# Fitting an antibody to a YqcC family protein, edit by edit

A tyrosine sits near the end of a helix in this YqcC family protein from the Alteromonas/Salinimonas group, just ahead of a proline-rich loop. Here an antibody Fv is edited against that protein. Every structure and every verdict on binding comes from computation, not experiment.

Target: MIDASTLADQLDAIERYLKTHQLWSTDTPEPAALASTKPFAVDTLTFEQWLQFLFLPKARQYALQHGCLPPGMSIAPMAKEVYQHQHSELIHKLLVLDHYSAREVTDD

Starting design: VH: EVQLQQSGGELAKPGASVKMSCKSSGYTFTKRNMHWAKQAAGAGLEWIGYINPEIDYTAYNAAFKGKATLAADKSSSTAYMAAAALTSEDSAVYYCARLYRGALDYWGQGTTLTVSS VL: DVLMTQAPLTLPVSLGDQASISCRSSQAVEFQGFASSLEWYLQKPGQSPALLIYKASDRASGVPDRFSGSGSGTDFTLKISRVEAEDLGVYYCFQDLEMPPTFGGGTKLEIK

Structure prediction before any mutation:
């Protein structure tokens, strides 16, 4: 089982990637955009806005509460669709998170 | 089999402190977070907080900050909850529960705390 | 805090009836297109709570298939297709997506 400190490091690495590759916004989207109920807020946010303003804050909070990621994450396929051959390092980091979210605990 | 064995009931006076225990067996204690919940008589359940026993990280419901303190002893596979400055409102059954795959899959039998009025 | 509102508060049934329990959250308990972070617990008389359903619809190990959970967003339902005596007790829904995790007020299933 992955622990909370390892999950925090993974989430921090994603944030660093976004900041160093011009995917991090200094402007906060309008509250209505952040309140989207569509998957990945696809109707109101870019994918990198969704990562920055919805995913990373929620994933950090959840990891602190539970020591794991929310079950059933599937983020890497959307990242592949949005970025295709760009940002392969980011896509890989998201694939690692999807793996952790789907992985059954083997030890009990 | 997984078991969470909680300490026996407590009778306390107002203003006192209490420390109750939750001894685990049947799994690796440090690999799972331990959560705590309160159930006052005739009331529902209220989440108190959790501890990650591997690193002693704790998180609390704001309603219990300053009231409850969570701790863990790796060598005995035992989690602890202490409550301070007791009042009659602290009278309740207190449960420990293990987090596994995002859910509280095993619960202790509960420790009844009675604070005299 | 996310308010979890259950209905009904008390549900009298005859053995063999279908039972349906509602849980409504004050905000979505979903993580942007992922599985719902909603659980159901049963507390039988004199016992501690026991996990019944997680991820809104997945049964915990050993839970009979007469129990089914459904719903998404803010509206969730637990159904029991044929109530048995061992099903009596208080049912709680629980969200653990938003801090603090919160329980519903409970629904007492009892024989009329």
């Amino acid at each position: 089982m992955i622990d909370a400190s390892t999950l925090a490091d993974q989430l921090d690495a994603i944030e660093r990637y976004l900041k160093t590759h011009q995917l991090w916004s200094t402007d906060t989207p309008e509250p209505a955009a952040l309140a989207s109920t569509k998957p990945f807020a696809v109707d109101t946010l870019t994918f990198e806005q969704w990562l920055q303003f919805l995913f990373l804050p929620k994933a950090r909070q959840y990891a602190l509460q539970h020591g794991c990621l929310p079950p059933g994450m599937s983020i890497a396929p959307m990242a592949k669709e949005v970025y295709q051959h760009q940002h392969s390092e980011l896509i890989h980091k998201l694939l690692v998170l999807d793996h952790y979210s789907a992985r059954e605990v083997t030890d009990d | 089999e997984v078991q969470l064995q909680q300490s026996g009931g407590e009778l306390a006076k107002p203003g006192a402190s209490v420390k109750m225990s939750c001894k685990s067996s049947g799994y690796t204690f440090t690999k799972r977070n331990m959560h705590w919940a309160k159930q006052a008589a005739g009331a529902g359940l209220e989440w108190i907080g959790y501890i990650n026993p591997e690193i002693d990280y704790t998180a609390y419901n704001a309603a219990f900050k300053g009231k409850a303190t969570l701790a863990a002893d790796k060598s005995s596979s035992t989690a602890y909850m202490a409550a301070a400055a007791l009042t009659s409102e602290d009278s309740a059954v207190y449960y420990c529960a293990r987090l596994y795959r995002g859910a509280l899959d095993y619960w202790g039998q509960g420790t009844t705390l009675t604070v005299s009025s | 805090d996310v308010l979890m509102t259950q209905a009904p508060l008390t549900l009298p049934v005859s053995l063999g009836d279908q039972a349906s329990i509602s849980c409504r959250s004050s905000q979505a308990v979903e993580f942007q297109g992922f599985a719902s972070s909603l659980e159901w617990y049963l507390q039988k008389p004199g016992q501690s709570p026991a996990l019944l359903i997680y991820k809104a619809s997945d049964r915990a190990s050993g839970v009979p298939d007469r129990f089914s959970g459904s719903g998404s967003g803010t509206d969730f339902t637990l159904k029991i297709s044929r109530v048995e005596a061992e099903d009596l007790g208080v049912y709680y829904c629980f969200q653990d997506l938003e801090m603090p995790p919160t329980f519903g007020g409970g629904t007492k299933l009892e024989i009329k």

HC and LC mark the antibody's heavy and light chains, each numbered sequentially; residues without either label belong to the target. Each trial edits the template, the best design so far. The starting template has no reliably modelled position on the target.

## Trial 1: HC Y50->K

The predicted verdict on HC Y50->K is an impaired binder. A flexible cation replaces an aromatic ring in CDR-H2, but neither version docks convincingly, so contacts cannot explain the drop.

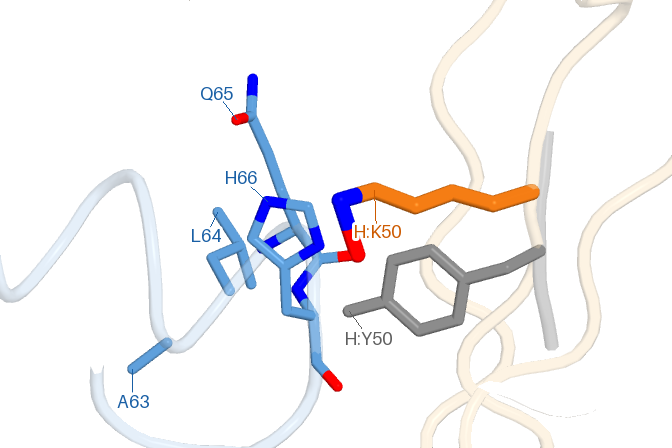
HC Y50->K near target A63, L64, Q65 and H66, with the old side chain gray, the new one orange and the target's residues blue. These views use one predicted model apiece and draw its polar contacts as dashes; the discussion ignores those that don't recur across predictions.

## Trial 2: HC N33->F + HC G102->S + LC M99->L

HC N33->F + HC G102->S + LC M99->L is likely an improvement, and becomes the template. A definite pose emerges. HC F33 in CDR-H1 lies against Q65, H66 and G67 at the helix end. HC S102 in CDR-H3 hydrogen-bonds to Y62 and touches P71, while LC L99 in CDR-L3 meets Q65. Any of the three could be responsible.

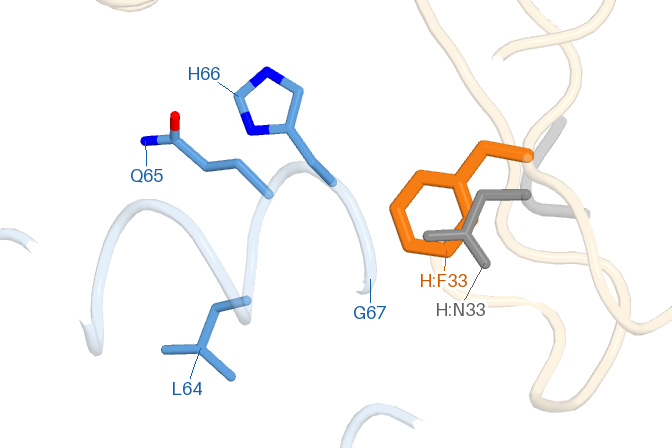
HC N33->F with target L64, Q65, H66 and G67.

## Trial 3: LC S37->L

Modelled binding is enhanced by LC S37->L, which is carried forward. In CDR-L1, the serine only grazes Y62, whereas leucine rests on both Y62 and P71. Its longer, nonpolar side chain plausibly suits those two rings. Nearby, LC F31 gains contact with Y62 and LC Q32 with L54.

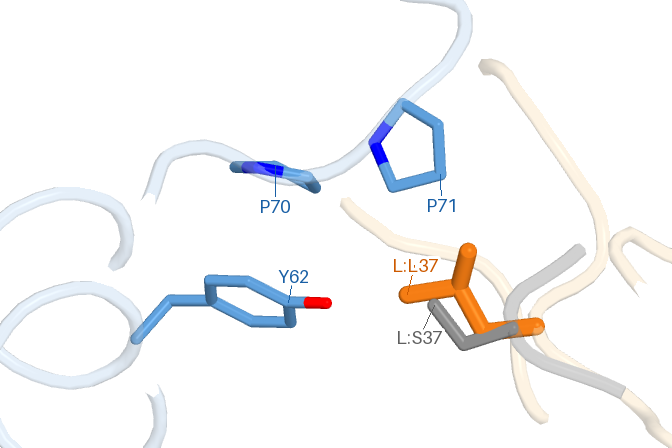
LC S37->L with target Y62, P70 and P71.

## Trial 4: HC Y27->R

HC Y27->R brings a large loss in predicted affinity. The CDR-H1 tyrosine touches D108, the target's last residue. Arginine might seem a natural partner for that acid, yet the pose becomes uncertain. Perhaps the ring supports the shape of its own loop.

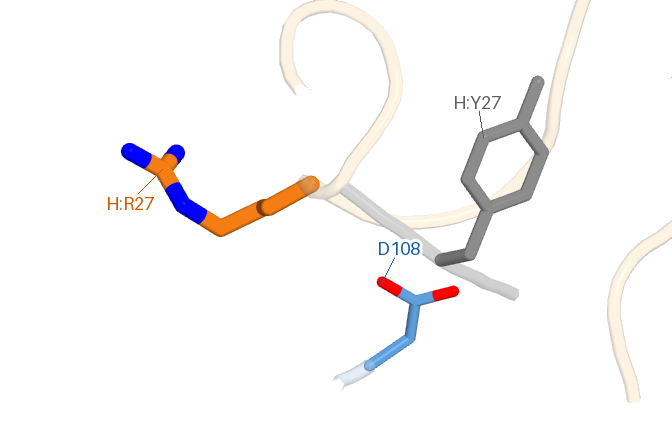
HC Y27->R, laid onto the earlier design's pose, with target D108.

## Trial 5: LC F31->Y

LC F31->Y is predicted to be strongly unfavorable for binding. The CDR-L1 phenylalanine nestles among F55, K58, A59, Y62, P70 and M73; with tyrosine, no dependable pose remains. The only addition is a hydroxyl, which may be costly to bury in this largely nonpolar pocket.

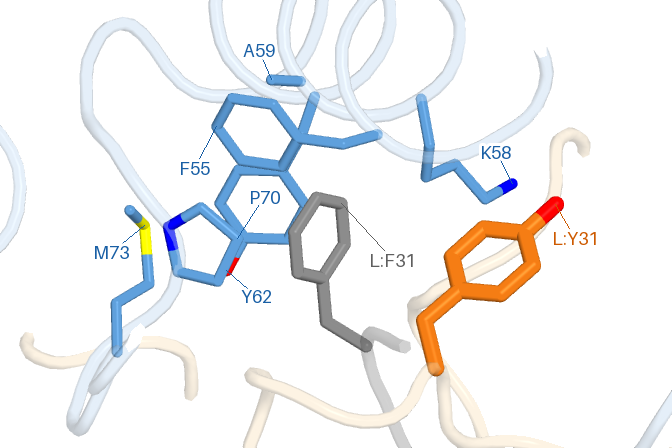
LC F31->Y with target F55, K58, A59, Y62, P70 and M73.

## Trial 6: HC Y57->Q

HC Y57->Q comes out as affinity-enhancing in the model and joins the template. The CDR-H2 tyrosine has no consistent partner, and glutamine just brushes L64. Elsewhere, HC R101 gains a hydrogen bond to the backbone of target Y100, while LC D96 and LC L97 lose contacts with H66 and Q65. The benefit may be indirect.

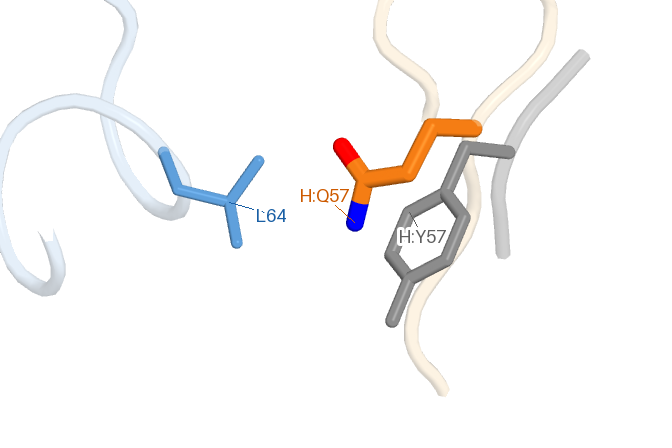
HC Y57->Q with target L64.

## Trial 7: HC R101->Q + HC S102->N + LC Y54->F

HC R101->Q + HC S102->N + LC Y54->F yields an equivalent binder by prediction, so the template stays. HC Q101 escapes the arginine's like-charge encounter with R103 but gives up backbone hydrogen bonds to target Y100 and R103. HC N102 keeps the bond to Y62. In the framework, LC F54 loses the tyrosine's contact with V105. HC R98 gains a salt bridge to D107, and these shifts may simply cancel.

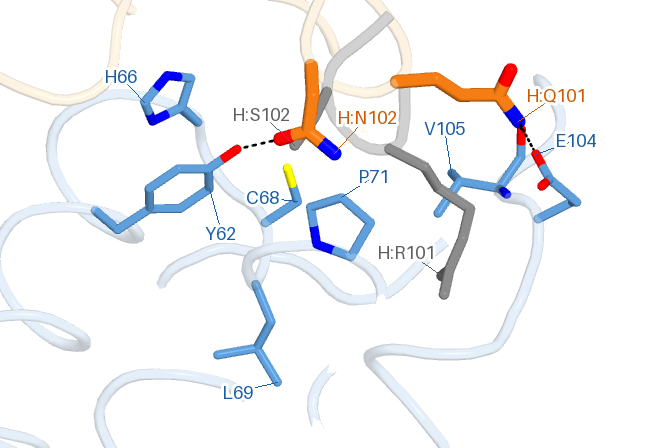
HC R101->Q + HC S102->N with target Y62, H66, P71, E104 and V105.

## Trial 8: HC Y50->F

HC Y50->F is likely a major setback. The tyrosine leans on Q65, and removing its hydroxyl leaves the antibody without a trustworthy pose. That suggests a polar role for the tip of this ring, although its contact with Q65 does not establish one.

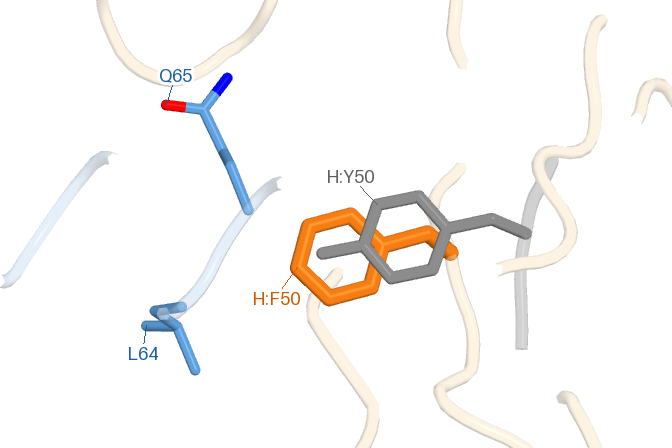
HC Y50->F with target L64 and Q65.

## Trial 9: HC L99->Y + HC Y100->F + LC L97->R

Computed binding is sharply diminished by HC L99->Y + HC Y100->F + LC L97->R. HC Y99 keeps the leucine's contact with H66 and adds a hydrogen bond to Y62. However, HC F100 retains only V105, where the tyrosine also touches M1, T106 and D107 and bonds to the D107 backbone. LC R97 loses the leucine's contact with Y62. The losses plausibly outweigh the new bond, but no single edit can be blamed.

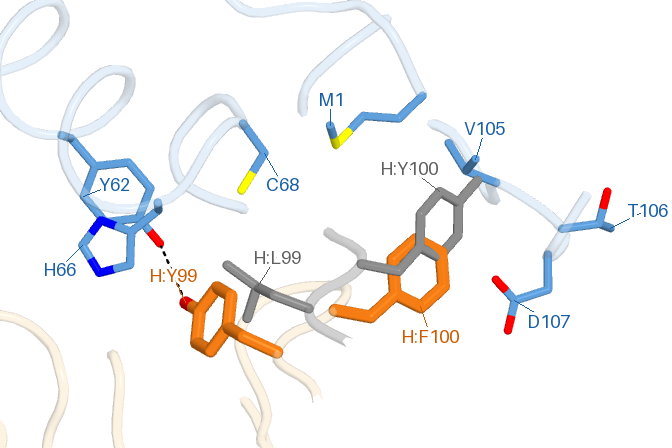
HC L99->Y + HC Y100->F with target M1, Y62, H66, V105, T106 and D107.

## Trial 10: HC D105->G

HC D105->G causes a steep fall in predicted affinity, and the docking becomes unreliable. This aspartate only skims target V105, too little to explain the result. It sits at the base of CDR-H3, where a flexible glycine could unsettle the loop.

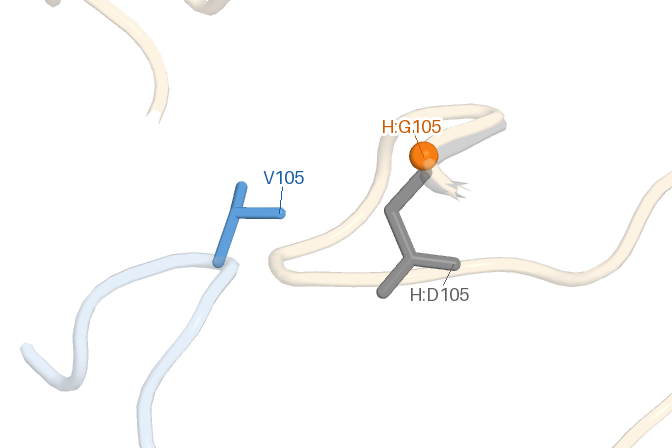
HC D105->G, laid onto the earlier design's pose, with target V105.

## Trial 11: LC Q32->L

LC Q32->L is predicted to be strongly favorable for binding and enters the template. Glutamine at this CDR-L1 position rests against K58 alone. Leucine keeps that contact and adds W50, L54 and F55. Covering this hydrophobic face of the helix with a nonpolar side chain is the likely source of the gain.

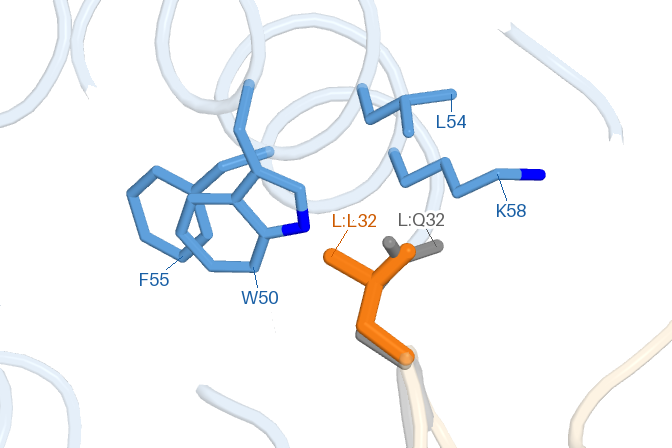
LC Q32->L with target W50, L54, F55 and K58.

## Trial 12: LC F31->L

LC F31->L is modelled as severely affinity-lowering. Leucine still reaches K58, Y62 and P70, but loses F55, A59 and M73. Being hydrophobic is apparently not enough here: the pocket seems to need a broad ring to fill it.

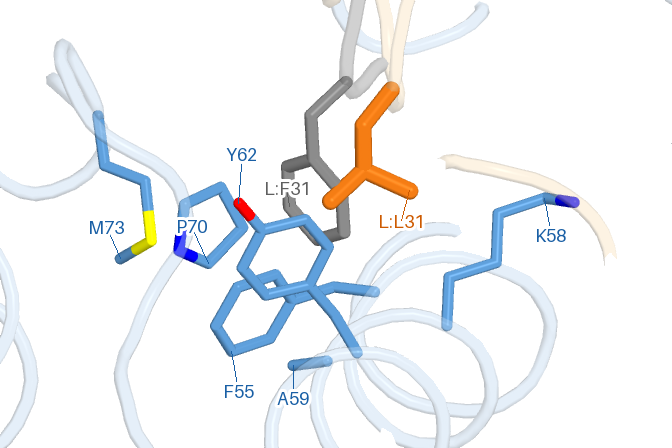
LC F31->L with target F55, K58, A59, Y62, P70 and M73.

## Trial 13: LC L37->R

The computed verdict on LC L37->R is an equivalent binder, and leucine stays. Arginine still lies against Y62, trading the P71 contact for a hydrogen bond to H66, while HC S102 loses its bond to Y62. Since leucine beats serine and arginine matches leucine, reaching Y62 may matter more than being wholly nonpolar.

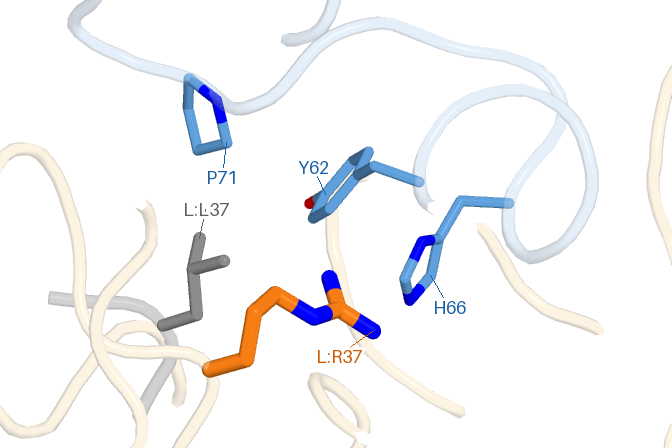
LC L37->R with target Y62, H66 and P71.

## Trial 14: LC F31->W

LC F31->W is likely a wash, so the template keeps phenylalanine. Tryptophan touches the same residues: F55, K58, A59, Y62, P70 and M73. The pocket appears to accept a larger aromatic, which points to tyrosine's hydroxyl, more than its bulk, as the trouble in trial 5.

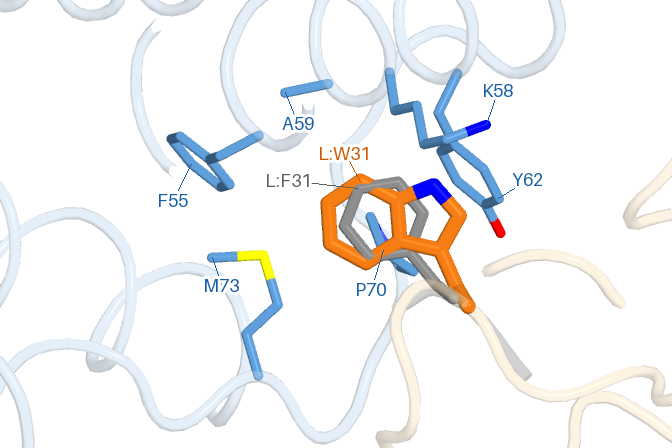
LC F31->W with target F55, K58, A59, Y62, P70 and M73.

## Trial 15: LC F34->Q

Predicted binding is diminished by LC F34->Q. This CDR-L1 phenylalanine spreads across F40, W50 and the loop stretch G72, M73, S74 and I75. Glutamine offers only a hydrogen bond to the S74 backbone, probably a poor exchange for so much buried surface.

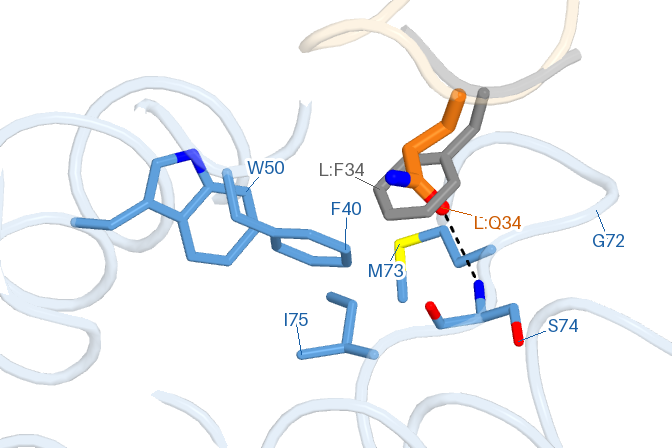
LC F34->Q with target F40, W50, G72, M73, S74 and I75.

## Trial 16: LC L99->T

LC L99->T leaves modelled affinity about the same and is not adopted. Leucine rests against Q65, while threonine hydrogen-bonds to it. Glutamine has both a short carbon stem and a polar amide, so either kind of partner may serve.

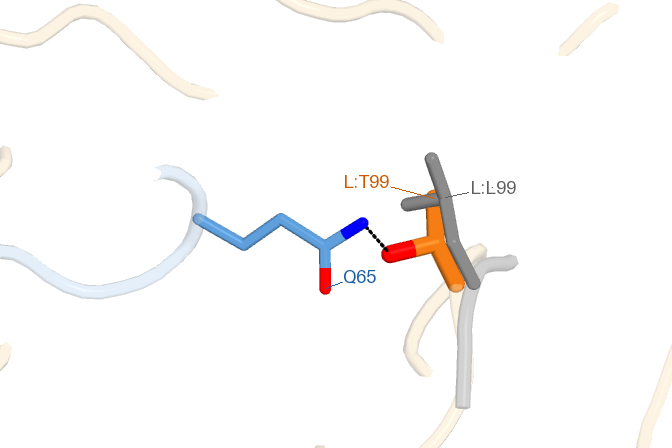
LC L99->T with target Q65.

## Trial 17: HC Y50->H + HC L99->F + LC L32->P

HC Y50->H + HC L99->F + LC L32->P is predicted to be highly unfavorable for binding. Each new residue keeps its predecessor's partners: Q65 for HC H50, H66 for HC F99, and W50, L54, F55 and K58 for LC P32. Elsewhere, some contacts form and others break, including the LC D96 hydrogen bond to H66. Proline might strain CDR-L1, or histidine might stand in poorly for tyrosine; the contacts do not settle it.

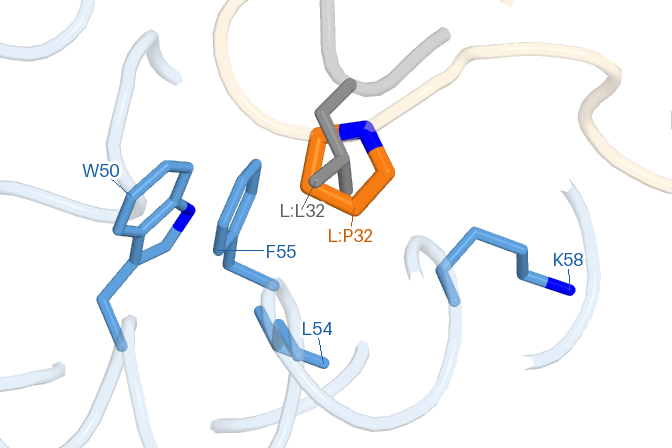
LC L32->P with target W50, L54, F55 and K58.

## Trial 18: LC E30->D

LC E30->D registers as affinity-enhancing in the model and is kept. Neither acid makes a lasting contact with the target, but LC A35 now touches P71. The shorter side chain may subtly reposition CDR-L1, though that is only an inference.

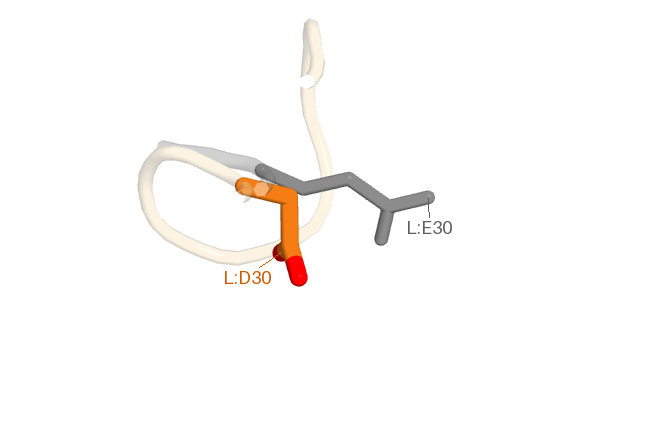
LC E30->D, with no target residue close enough to be drawn.

## What this target wants from a binder

The best design is the one from trial 18. It carries HC N33->F + HC Y57->Q + HC G102->S + LC E30->D + LC Q32->L + LC S37->L + LC M99->L, has a confidently modelled interface, and is predicted to bind far better than the start.

Final design: VH: EVQLQQSGGELAKPGASVKMSCKSSGYTFTKRFMHWAKQAAGAGLEWIGYINPEIDQTAYNAAFKGKATLAADKSSSTAYMAAAALTSEDSAVYYCARLYRSALDYWGQGTTLTVSS VL: DVLMTQAPLTLPVSLGDQASISCRSSQAVDFLGFASLLEWYLQKPGQSPALLIYKASDRASGVPDRFSGSGSGTDFTLKISRVEAEDLGVYYCFQDLELPPTFGGGTKLEIK

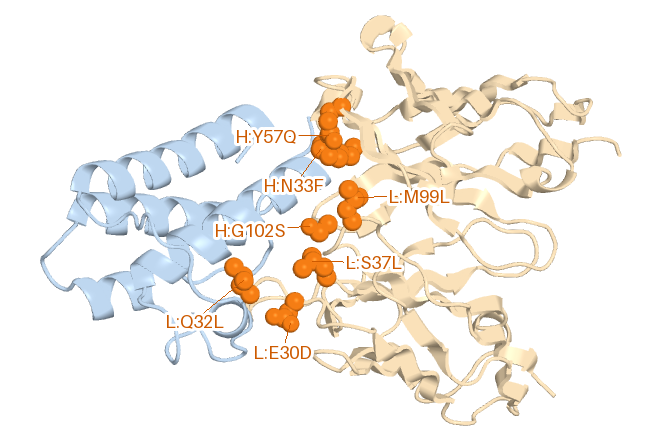
The whole final complex, with the target pale blue, the binder pale orange and side chains that differ from the start as orange spheres.

The predictions favor a hydrophobic CDR-L1 above all. LC 31 wants phenylalanine or tryptophan in the pocket between F55, Y62 and P70. LC 32 does well with leucine against W50, L54 and F55, and LC 34 with phenylalanine over F40, W50 and the M73 loop. LC 37 needs enough length to lie against Y62, which leucine or arginine supplies. Just ahead of these, LC 30 prefers aspartate to glutamate.

The helix end takes mixed chemistry. HC F33 covers L64 through G67, HC S102 hydrogen-bonds to Y62, and LC D96 to H66. HC Y50 bonds to the L64 backbone in the final model, which may explain why phenylalanine falls short there. HC 57 favors glutamine over tyrosine beside L64, while LC 99 accepts leucine or threonine. Along the acidic tail, HC R32 and HC R101 form salt bridges with D107 and E104, and HC Y100 bonds to the V105 backbone.

The predictions argue against tyrosine or leucine at LC 31, glutamine at LC 32 or LC 34, and the tested replacements for HC Y50. They also favor keeping HC Y27 and HC D105, whose modest contacts understate how much the modelled pose depends on them.